The surface that the binder covers is a patchwork of loops, helices and short strands on a cytochrome c domain-containing protein from Gammaproteobacteria. The binder is a helical minibinder of 71 residues. All structures and effects described here are computed predictions, not measurements, and real binding may differ.

Target sequence: MKITSFKLAILTMTGLLLASCGEESPSPQSALSESSISVPNTPKGLDYAFYKEAIEPIFMRPRGGYIGSDAGCVACHTSQANAPLGLQPLTLEGDRVFWTEAQSRQNFENVAMLVNPSEPDRSRLLMAPLAPAAGGERHSGGIFWDSSNHSEYRLITEWIASGSDTAGASEVVEVDFEFFRSCVQPIFVNPIENAMPCAECHSGEFAVEPPANAYWTEEQSRQAYEDLVYLIDPGRPDSSRFLHKPLHPNAGGDLMHNGGRRRFSKDDPERRALEDWVTGNSSGSQCPPALQFDYPPRS

Starting binder sequence: SDEEEIEELLEILEELKKQGPGGQFAFLKLLPQMVKEFPKHTKEIIKKAIEIAKDNEAFRNIVLAVKLAQQ

Predicted complex (target, then binder):
Amino acid sequence: MKITSFKLAILTMTGLLLASCGEESPSPQSALSESSISVPNTPKGLDYAFYKEAIEPIFMRPRGGYIGSDAGCVACHTSQANAPLGLQPLTLEGDRVFWTEAQSRQNFENVAMLVNPSEPDRSRLLMAPLAPAAGGERHSGGIFWDSSNHSEYRLITEWIASGSDTAGASEVVEVDFEFFRSCVQPIFVNPIENAMPCAECHSGEFAVEPPANAYWTEEQSRQAYEDLVYLIDPGRPDSSRFLHKPLHPNAGGDLMHNGGRRRFSKDDPERRALEDWVTGNSSGSQCPPALQFDYPPRS
Amino acid sequence: SDEEEIEELLEILEELKKQGPGGQFAFLKLLPQMVKEFPKHTKEIIKKAIEIAKDNEAFRNIVLAVKLAQQ
Repeated sequence: MKITSFKLAILTMTGLLLASCGEESPSPQSALSESSISVPNTPKGLDYAFYKEAIEPIFMRPRGGYIGSDAGCVACHTSQANAPLGLQPLTLEGDRVFWTEAQSRQNFENVAMLVNPSEPDRSRLLMAPLAPAAGGERHSGGIFWDSSNHSEYRLITEWIASGSDTAGASEVVEVDFEFFRSCVQPIFVNPIENAMPCAECHSGEFAVEPPANAYWTEEQSRQAYEDLVYLIDPGRPDSSRFLHKPLHPNAGGDLMHNGGRRRFSKDDPERRALEDWVTGNSSGSQCPPALQFDYPPRS
Repeated sequence: SDEEEIEELLEILEELKKQGPGGQFAFLKLLPQMVKEFPKHTKEIIKKAIEIAKDNEAFRNIVLAVKLAQQ
């Protein structure tokens, strides 16, 4: 098998050079100031036409990032639906790969959940790909912008800043670690009739499995907590794709999820526990009863 | 020959797809490298990768993302 010599020699040199050449982005358009009165489906007052023409292509650009692939954001964010940035499946027609208008509209709504027009530099869309040394957050896909002076960062920031935050103050909400460890984490490995546990697909991510015949160690729980916090919108369960993926579309869930639908109603006890945790209001909440006894007790 | 080496690599892609989620990262790394190593066969490699991945949405989107990067 020739994979090791093949990938070692080529990945290092070619991916970096190709990724750095694709940075010419279009300027913001003046369409934002000339919009008509009727504006359905403009979340946070953001301009869809500018999004589609100038912002959405950034997600499709080839990258040499952390994984050493030229495939860009779409390689993970259309196939790994557990990330806060969820992009629609790609459409193939003949030789064209693209998003349809309906798919781009859905992408626009999903992306808008990740931005904060009143404080653009606190937007999750911007913080995850930005280097931690520049004020970014840890991102399992790696670093795509070394500083906030990167042309893509600036373009997205200007687009975000043209909107308005109509939902109220953008206060940081902390989610409770002890409630996560006791009530939320077990949900990910809990077998139920007719549905796979989250860990069947997500064990390399937020749904780490416990040691054999033991509860997660505190260190394991802390790491999973830190990884999962990047995948939710604390304080805003309705904008947290983590909650929508396992929910059936008829109950308000996303259209696509490879792991199937674990929840058919927002009233399911597991869904309520997840939602309470995400809202930051878990102090009066209880774990779903069945989950407390699915694993050996905490030692 | 190139064709023999491509066939061996396509068999590896199929094995990675059969692994399910555990094979996704390796699949995403291998497919672009195949296209870079054999640029005259890019259309064939991608066409066959689409066939390999057609029954799994996550792998299908990986292949389409690689195809898009070639445009």

Each step applies a pair of swaps to the baseline, the best binder design up to that point.

## Step 1: I50T and R60E

What I50T and R60E produce is much weaker predicted binding. In the baseline, Arg60 on binder helix 4 hydrogen-bonds to the backbone of target Leu90, while Ile50 on helix 3 has no lasting contact with the target. The variant cannot be placed reliably. The missing arginine need not be the cause: the new negative charge may be unfavorable, or threonine may loosen the binder's own packing. Neither swap is kept.

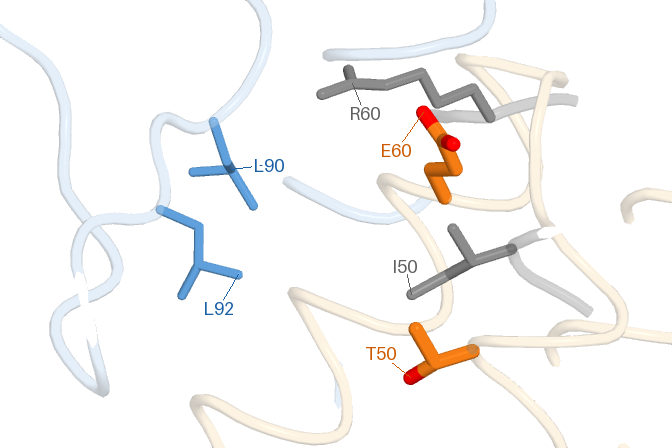
R60E and I50T with target Leu90 and Leu92, showing old side chains in gray, new ones in orange and target residues in blue. In every panel, a dashed line is a polar contact in that particular model; some don't hold up in repeat predictions, and the text doesn't count them.

## Step 2: N61L and L64E

The expected effect of N61L and L64E on binding is a large reduction. On binder helix 4, Asn61 hydrogen-bonds to the target backbone at Thr78 and Leu90, and its neighbor Leu64 rests against target Leu90, Leu92 and Val97. The variant finds no dependable position, plausibly because leucine cannot make those hydrogen bonds and glutamate brings charge to a nonpolar patch. The baseline stands.

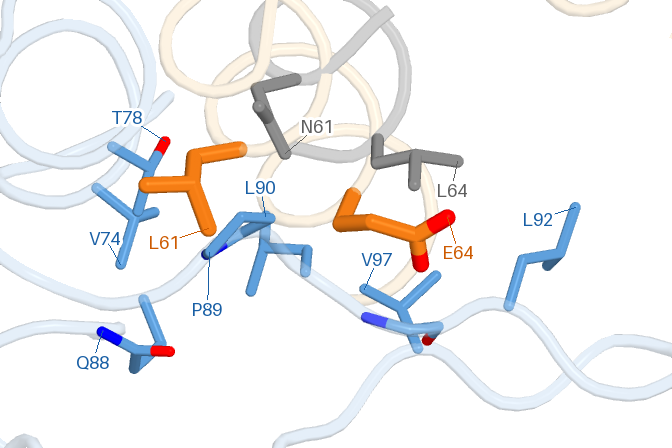
N61L and L64E, laid onto the earlier design's pose, with target residues including Thr78, Leu90, Leu92 and Val97.

## Step 3: L68M and A69V

When L68M and A69V are modeled, the complex is about as stable as before. Both lie late in binder helix 4. Methionine keeps leucine's contacts with target Met60 and Val97 and adds Val74, Leu90 and Phe98, while valine settles against target Pro62 and Ala71. The binder shifts, however, and its Ala58 leaves target Ser79. The broader packing brings no net benefit, and the swaps are dropped.

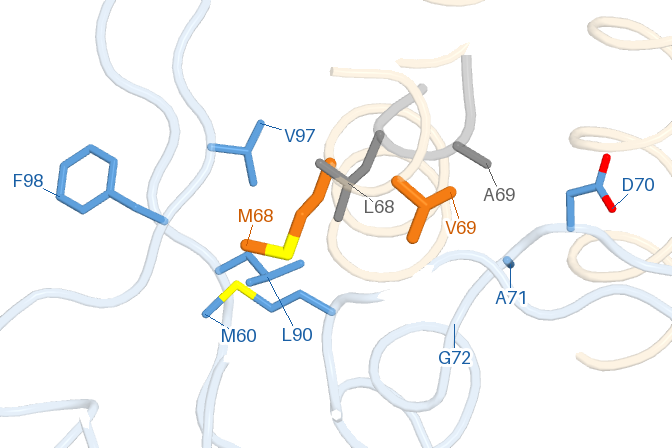
L68M and A69V with target residues including Met60, Ala71, Val97 and Phe98.

## Step 4: I62Y and V66I

Judged against the baseline, I62Y and V66I confer little change in predicted binding. On binder helix 4, Tyr62 leans on target Ala75, which isoleucine only grazes, and Ile66 comes just within reach of target Ser69 and Ala71. The binder moves and its Asn61 loses the hydrogen bond to target Thr78, perhaps offsetting these gains. The baseline is retained.

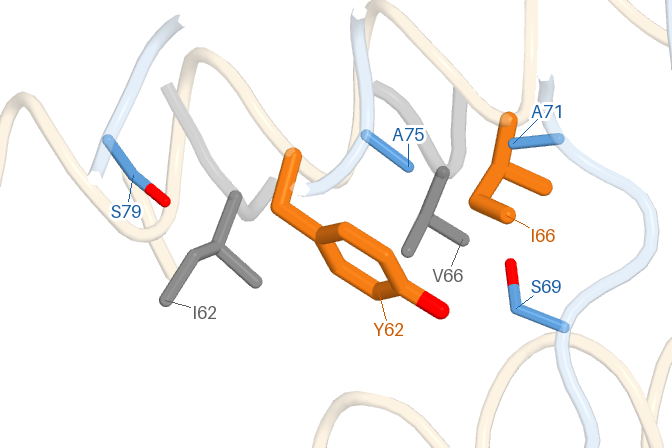
I62Y and V66I with target Ser69, Ala71, Ala75 and Ser79.

## Step 5: E57D and L64R

The variant with E57D and L64R is predicted to bind less strongly. In the baseline, Glu57 of binder helix 4 lies against target Pro89, and binder Leu64 covers target Leu90, Leu92 and Val97. No reliable arrangement emerges for the variant, which is discarded. Either charge at position 64 now accompanies a loss, suggesting that the patch needs a nonpolar partner, although neither charge is tested alone.

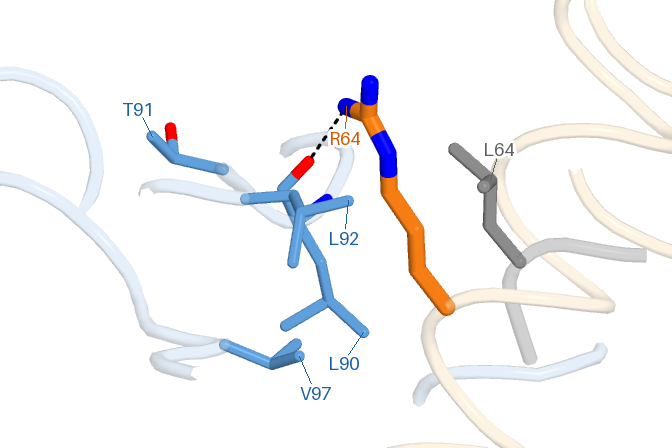
L64R with target Leu90, Thr91, Leu92 and Val97.

## Step 6: L9W and K43V

With L9W and K43V, the binder is expected to hold the target about as tightly as the baseline does. On binder helix 1, tryptophan gives up leucine's contact with target Ile3, while position 43 on helix 3 stays out of the interface. The binder shifts, separating its Leu30 from target Phe6. These contacts seem dispensable in this design, and neither swap is adopted.

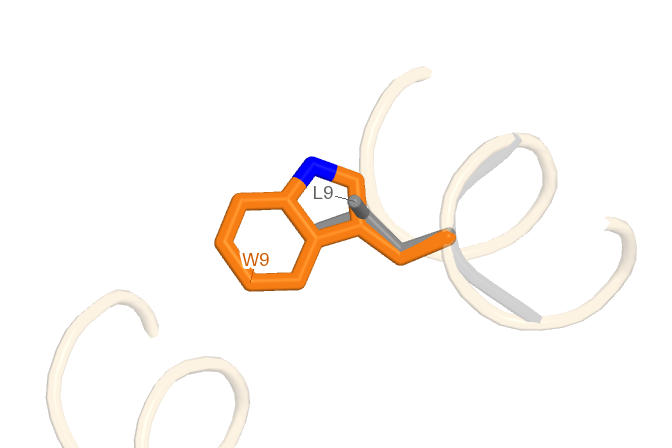
L9W, with the old binder laid onto the new pose and no target residue near enough to draw.

## Step 7: K29I and P32T

What K29I and P32T produce is tighter predicted binding. On binder helix 2, Lys29 has no stable target partner and Pro32 only brushes target Ser69. After the swaps, isoleucine lies against target Phe6 and Gly68, and threonine both touches and hydrogen-bonds to target Ser69. The binder resettles, its Asn61 trading the backbone of target Thr78 for that of Val74.

Isoleucine plausibly suits the aromatic ring better than a charged lysine, while threonine supplies a hydroxyl and restores the backbone amide hydrogen that proline lacks. Their contributions cannot be separated, and both enter the baseline.

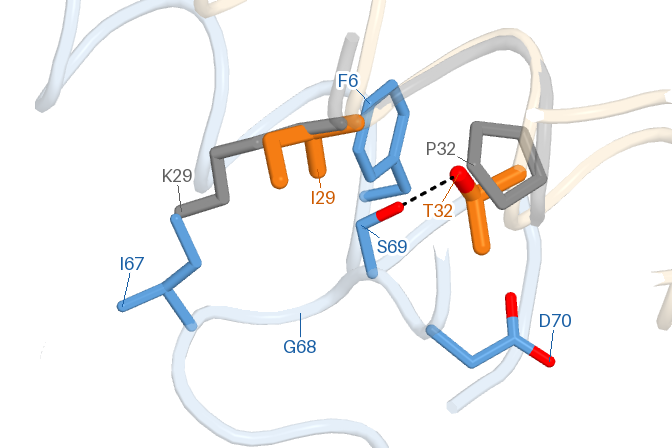
K29I and P32T with target residues including Phe6, Gly68 and Ser69, the old binder laid onto the new pose.

## Step 8: A65L and L68E

The computed effect of A65L and L68E on binding is a steep reduction. On binder helix 4, Ala65 fits against target Ala75, and binder Leu68 against target Met60 and Val97. The variant has no trustworthy placement. Leucine may crowd a space sized for alanine, or glutamate may be costly to bury between nonpolar side chains. Both swaps are rejected.

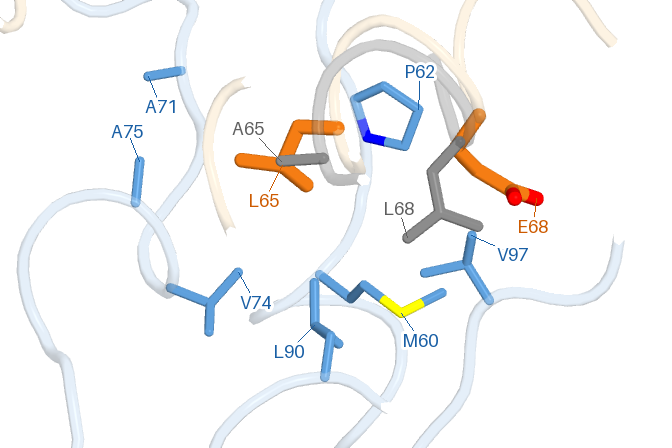
A65L and L68E with target residues including Met60, Val74, Ala75 and Val97.

## Step 9: K36S and Q71I

When K36S and Q71I are modeled, the complex is destabilized. Lys36 on binder helix 2 skims target Asp70, and the binder's terminal Gln71 skims target Asp95; neither replacement keeps its contact. Binder Asn61 also loses its hydrogen bond to target Val74, although binder Ala65 gains packing there. That bond, or the lysine's attraction to aspartate, may account for the decline. The baseline is unchanged.

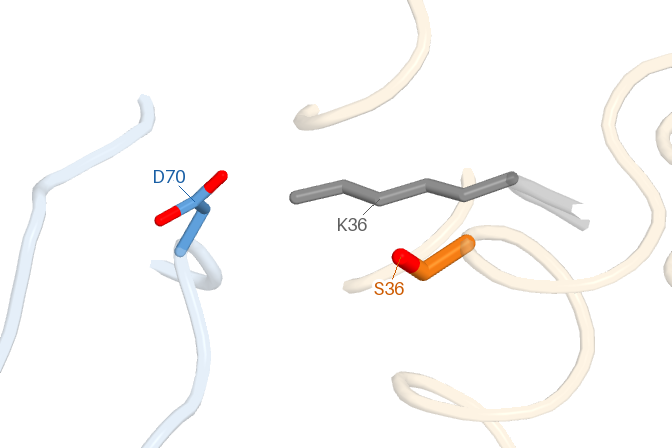
K36S with target Asp70.

## Step 10: G22S and R60L

Judged against the baseline, G22S and R60L confer improved predicted binding. Position 22 on binder helix 2 exchanges a faint contact with target Leu17 for one with Ser20. Binder Leu60 forfeits arginine's hydrogen bond to target Leu90, so that bond appears dispensable. Elsewhere, binder Ile50 now meets target Leu92, while binder Lys67 stops resting on target Asp95.

The contacts at the swapped positions do not explain the gain, which may come indirectly through Ile50 or from replacing a flexible glycine. Both swaps are carried forward.

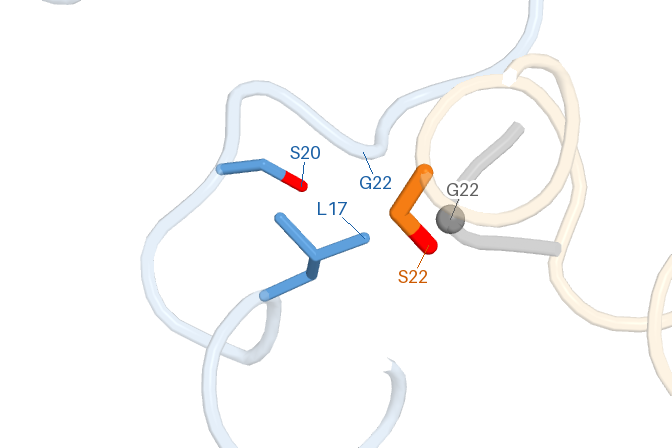
G22S with target Leu17, Ser20 and Gly22.

## Step 11: L28Y and E57Y

The variant with L28Y and E57Y is predicted to bind far less strongly. On binder helix 2, Tyr28 keeps leucine's contacts with target Ser69 and Ala75, reaches Ala71 and hydrogen-bonds to Ser69. However, binder Thr32 loses its own bond to that serine, and binder Ile29 parts from target Gly68. Binder position 57 meanwhile leaves target Pro89 for Ser27 and Pro28. Either bulky ring may displace more useful contacts, and neither is kept.

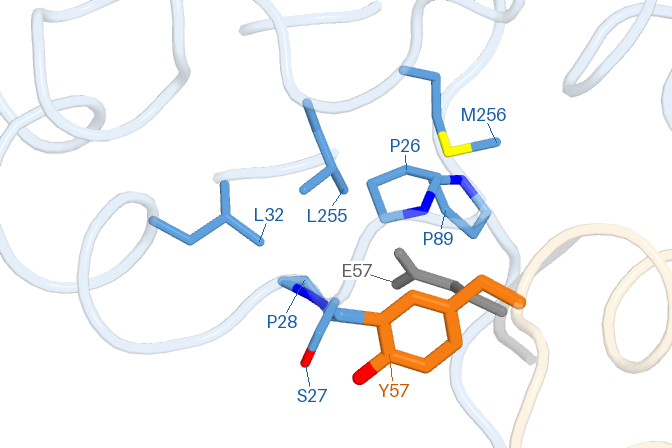
E57Y with target residues including Ser27, Pro28 and Pro89.

## Step 12: E5K and N56D

With E5K and N56D, the binder's expected affinity roughly matches the baseline's. Position 5 on binder helix 1 loses its packing against target Ile3, and binder loop position 56 its marginal contact with target Glu24. As the binder shifts, its Glu8 loses a salt bridge to target Lys7, and its Leu30 and Gln33 leave target Phe6. This edge of the interface apparently contributes little. The baseline stays.

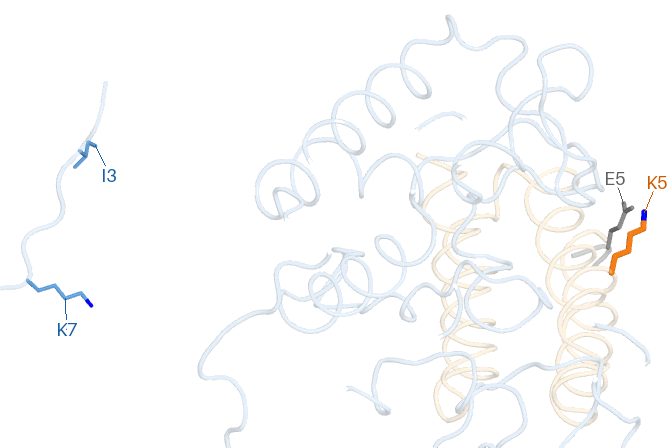
E5K with target Ile3 and Lys7.

## Step 13: L28Y and A58V

What L28Y and A58V produce is much weaker computed binding. Binder Tyr28 again hydrogen-bonds to target Ser69, while Val58 on binder helix 4 firms up a slight contact with target Met256. Binder Gln24 gains a hydrogen bond to target Asn258, but binder Ile29 and Glu57 lose target Gly68 and Pro89, respectively. The pair is discarded. Tyr28 is common to this decline and that of step 11, making its bulk the likelier cause, though it is never tested alone.

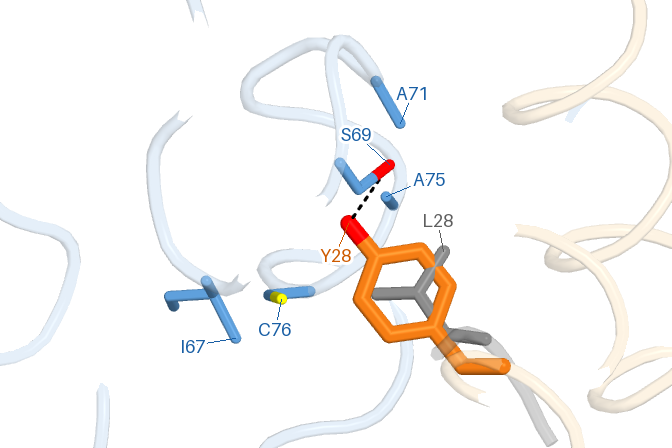
L28Y with target Ile67, Ser69, Ala71, Ala75 and Cys76.

## Step 14: S22V and A69V

The predicted effect of S22V and A69V on binding is neutral. Binder position 22 remains peripheral, grazing target Leu18 instead of Ser20. Binder Val69 adds target Ala71 to alanine's contacts with Pro62 and Asp70, and binder Leu64 picks up target Thr91. As in step 3, valine seems to fit at position 69 without helping. Neither swap is retained.

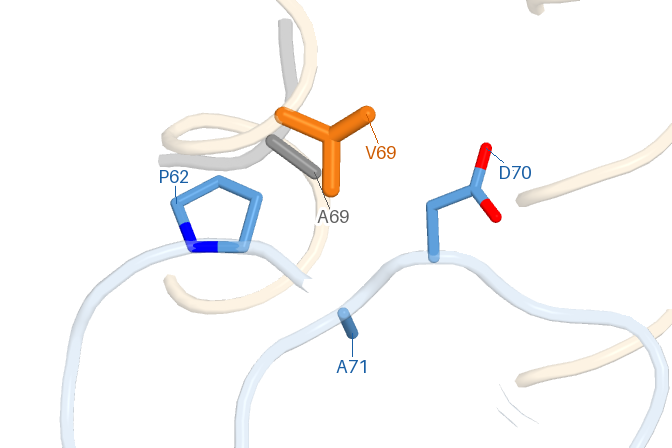
A69V with target Pro62, Asp70 and Ala71.

## Step 15: S22D and A26L

When S22D and A26L are modeled, the stability of the complex is essentially unaffected. On binder helix 2, Asp22 loses serine's faint contact with target Ser20, while leucine packs against target Ile10 and Met13, where alanine scarcely reaches Ile10. The added nonpolar contact may be worth little, or the aspartate may cancel it. The baseline holds.

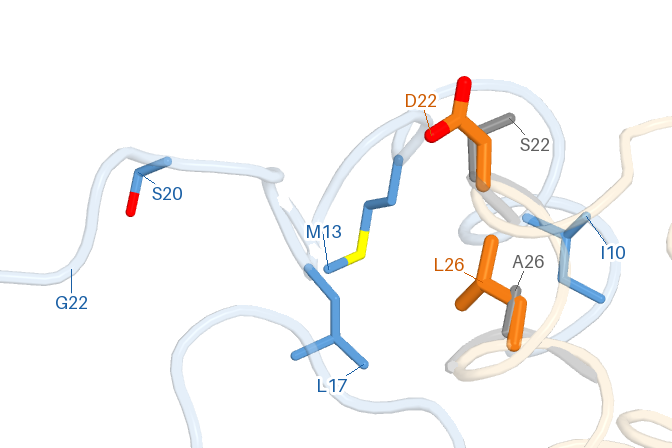
A26L and S22D with target residues including Ile10, Met13 and Ser20.

## The resulting design

The best design overall is that of step 10, carrying G22S, K29I, P32T and R60L. It is predicted to bind far better than the starting design, and its interface is modeled with confidence.

Final binder sequence: SDEEEIEELLEILEELKKQGPSGQFAFLILLTQMVKEFPKHTKEIIKKAIEIAKDNEAFLNIVLAVKLAQQ

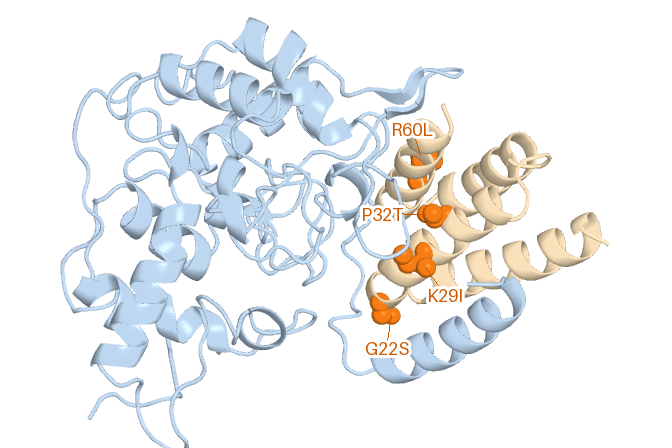
The whole final complex, with the target pale blue, the binder pale orange and side chains that differ from the start as orange spheres.

The predictions favor an interface carried by binder helices 2 and 4, although paired swaps make each residue's role an inference. On helix 4, they favor a hydrogen-bonding Asn61 for target Val74, Thr78 and Leu90, nonpolar side chains at binder positions 64 and 68 for target Met60, Leu90, Leu92 and Val97, and probably a small residue at binder position 65. On helix 2, they favor leucine at 28, a nonpolar Ile29 against target Phe6 and Gly68, and a small hydroxyl-bearing residue at binder position 32 for target Ser69. Binder Ser22 and Leu60 are favored as a pair despite having little direct contact.

The changes to avoid in the binder are charge at 64 or 68, tyrosine at 28, loss of the amide at 61, and the pairings of I50T with R60E and K36S with Q71I. Extra bulk at 26, 62, 66 or 69 appears tolerated, but the added contacts bring no predicted gain in binding.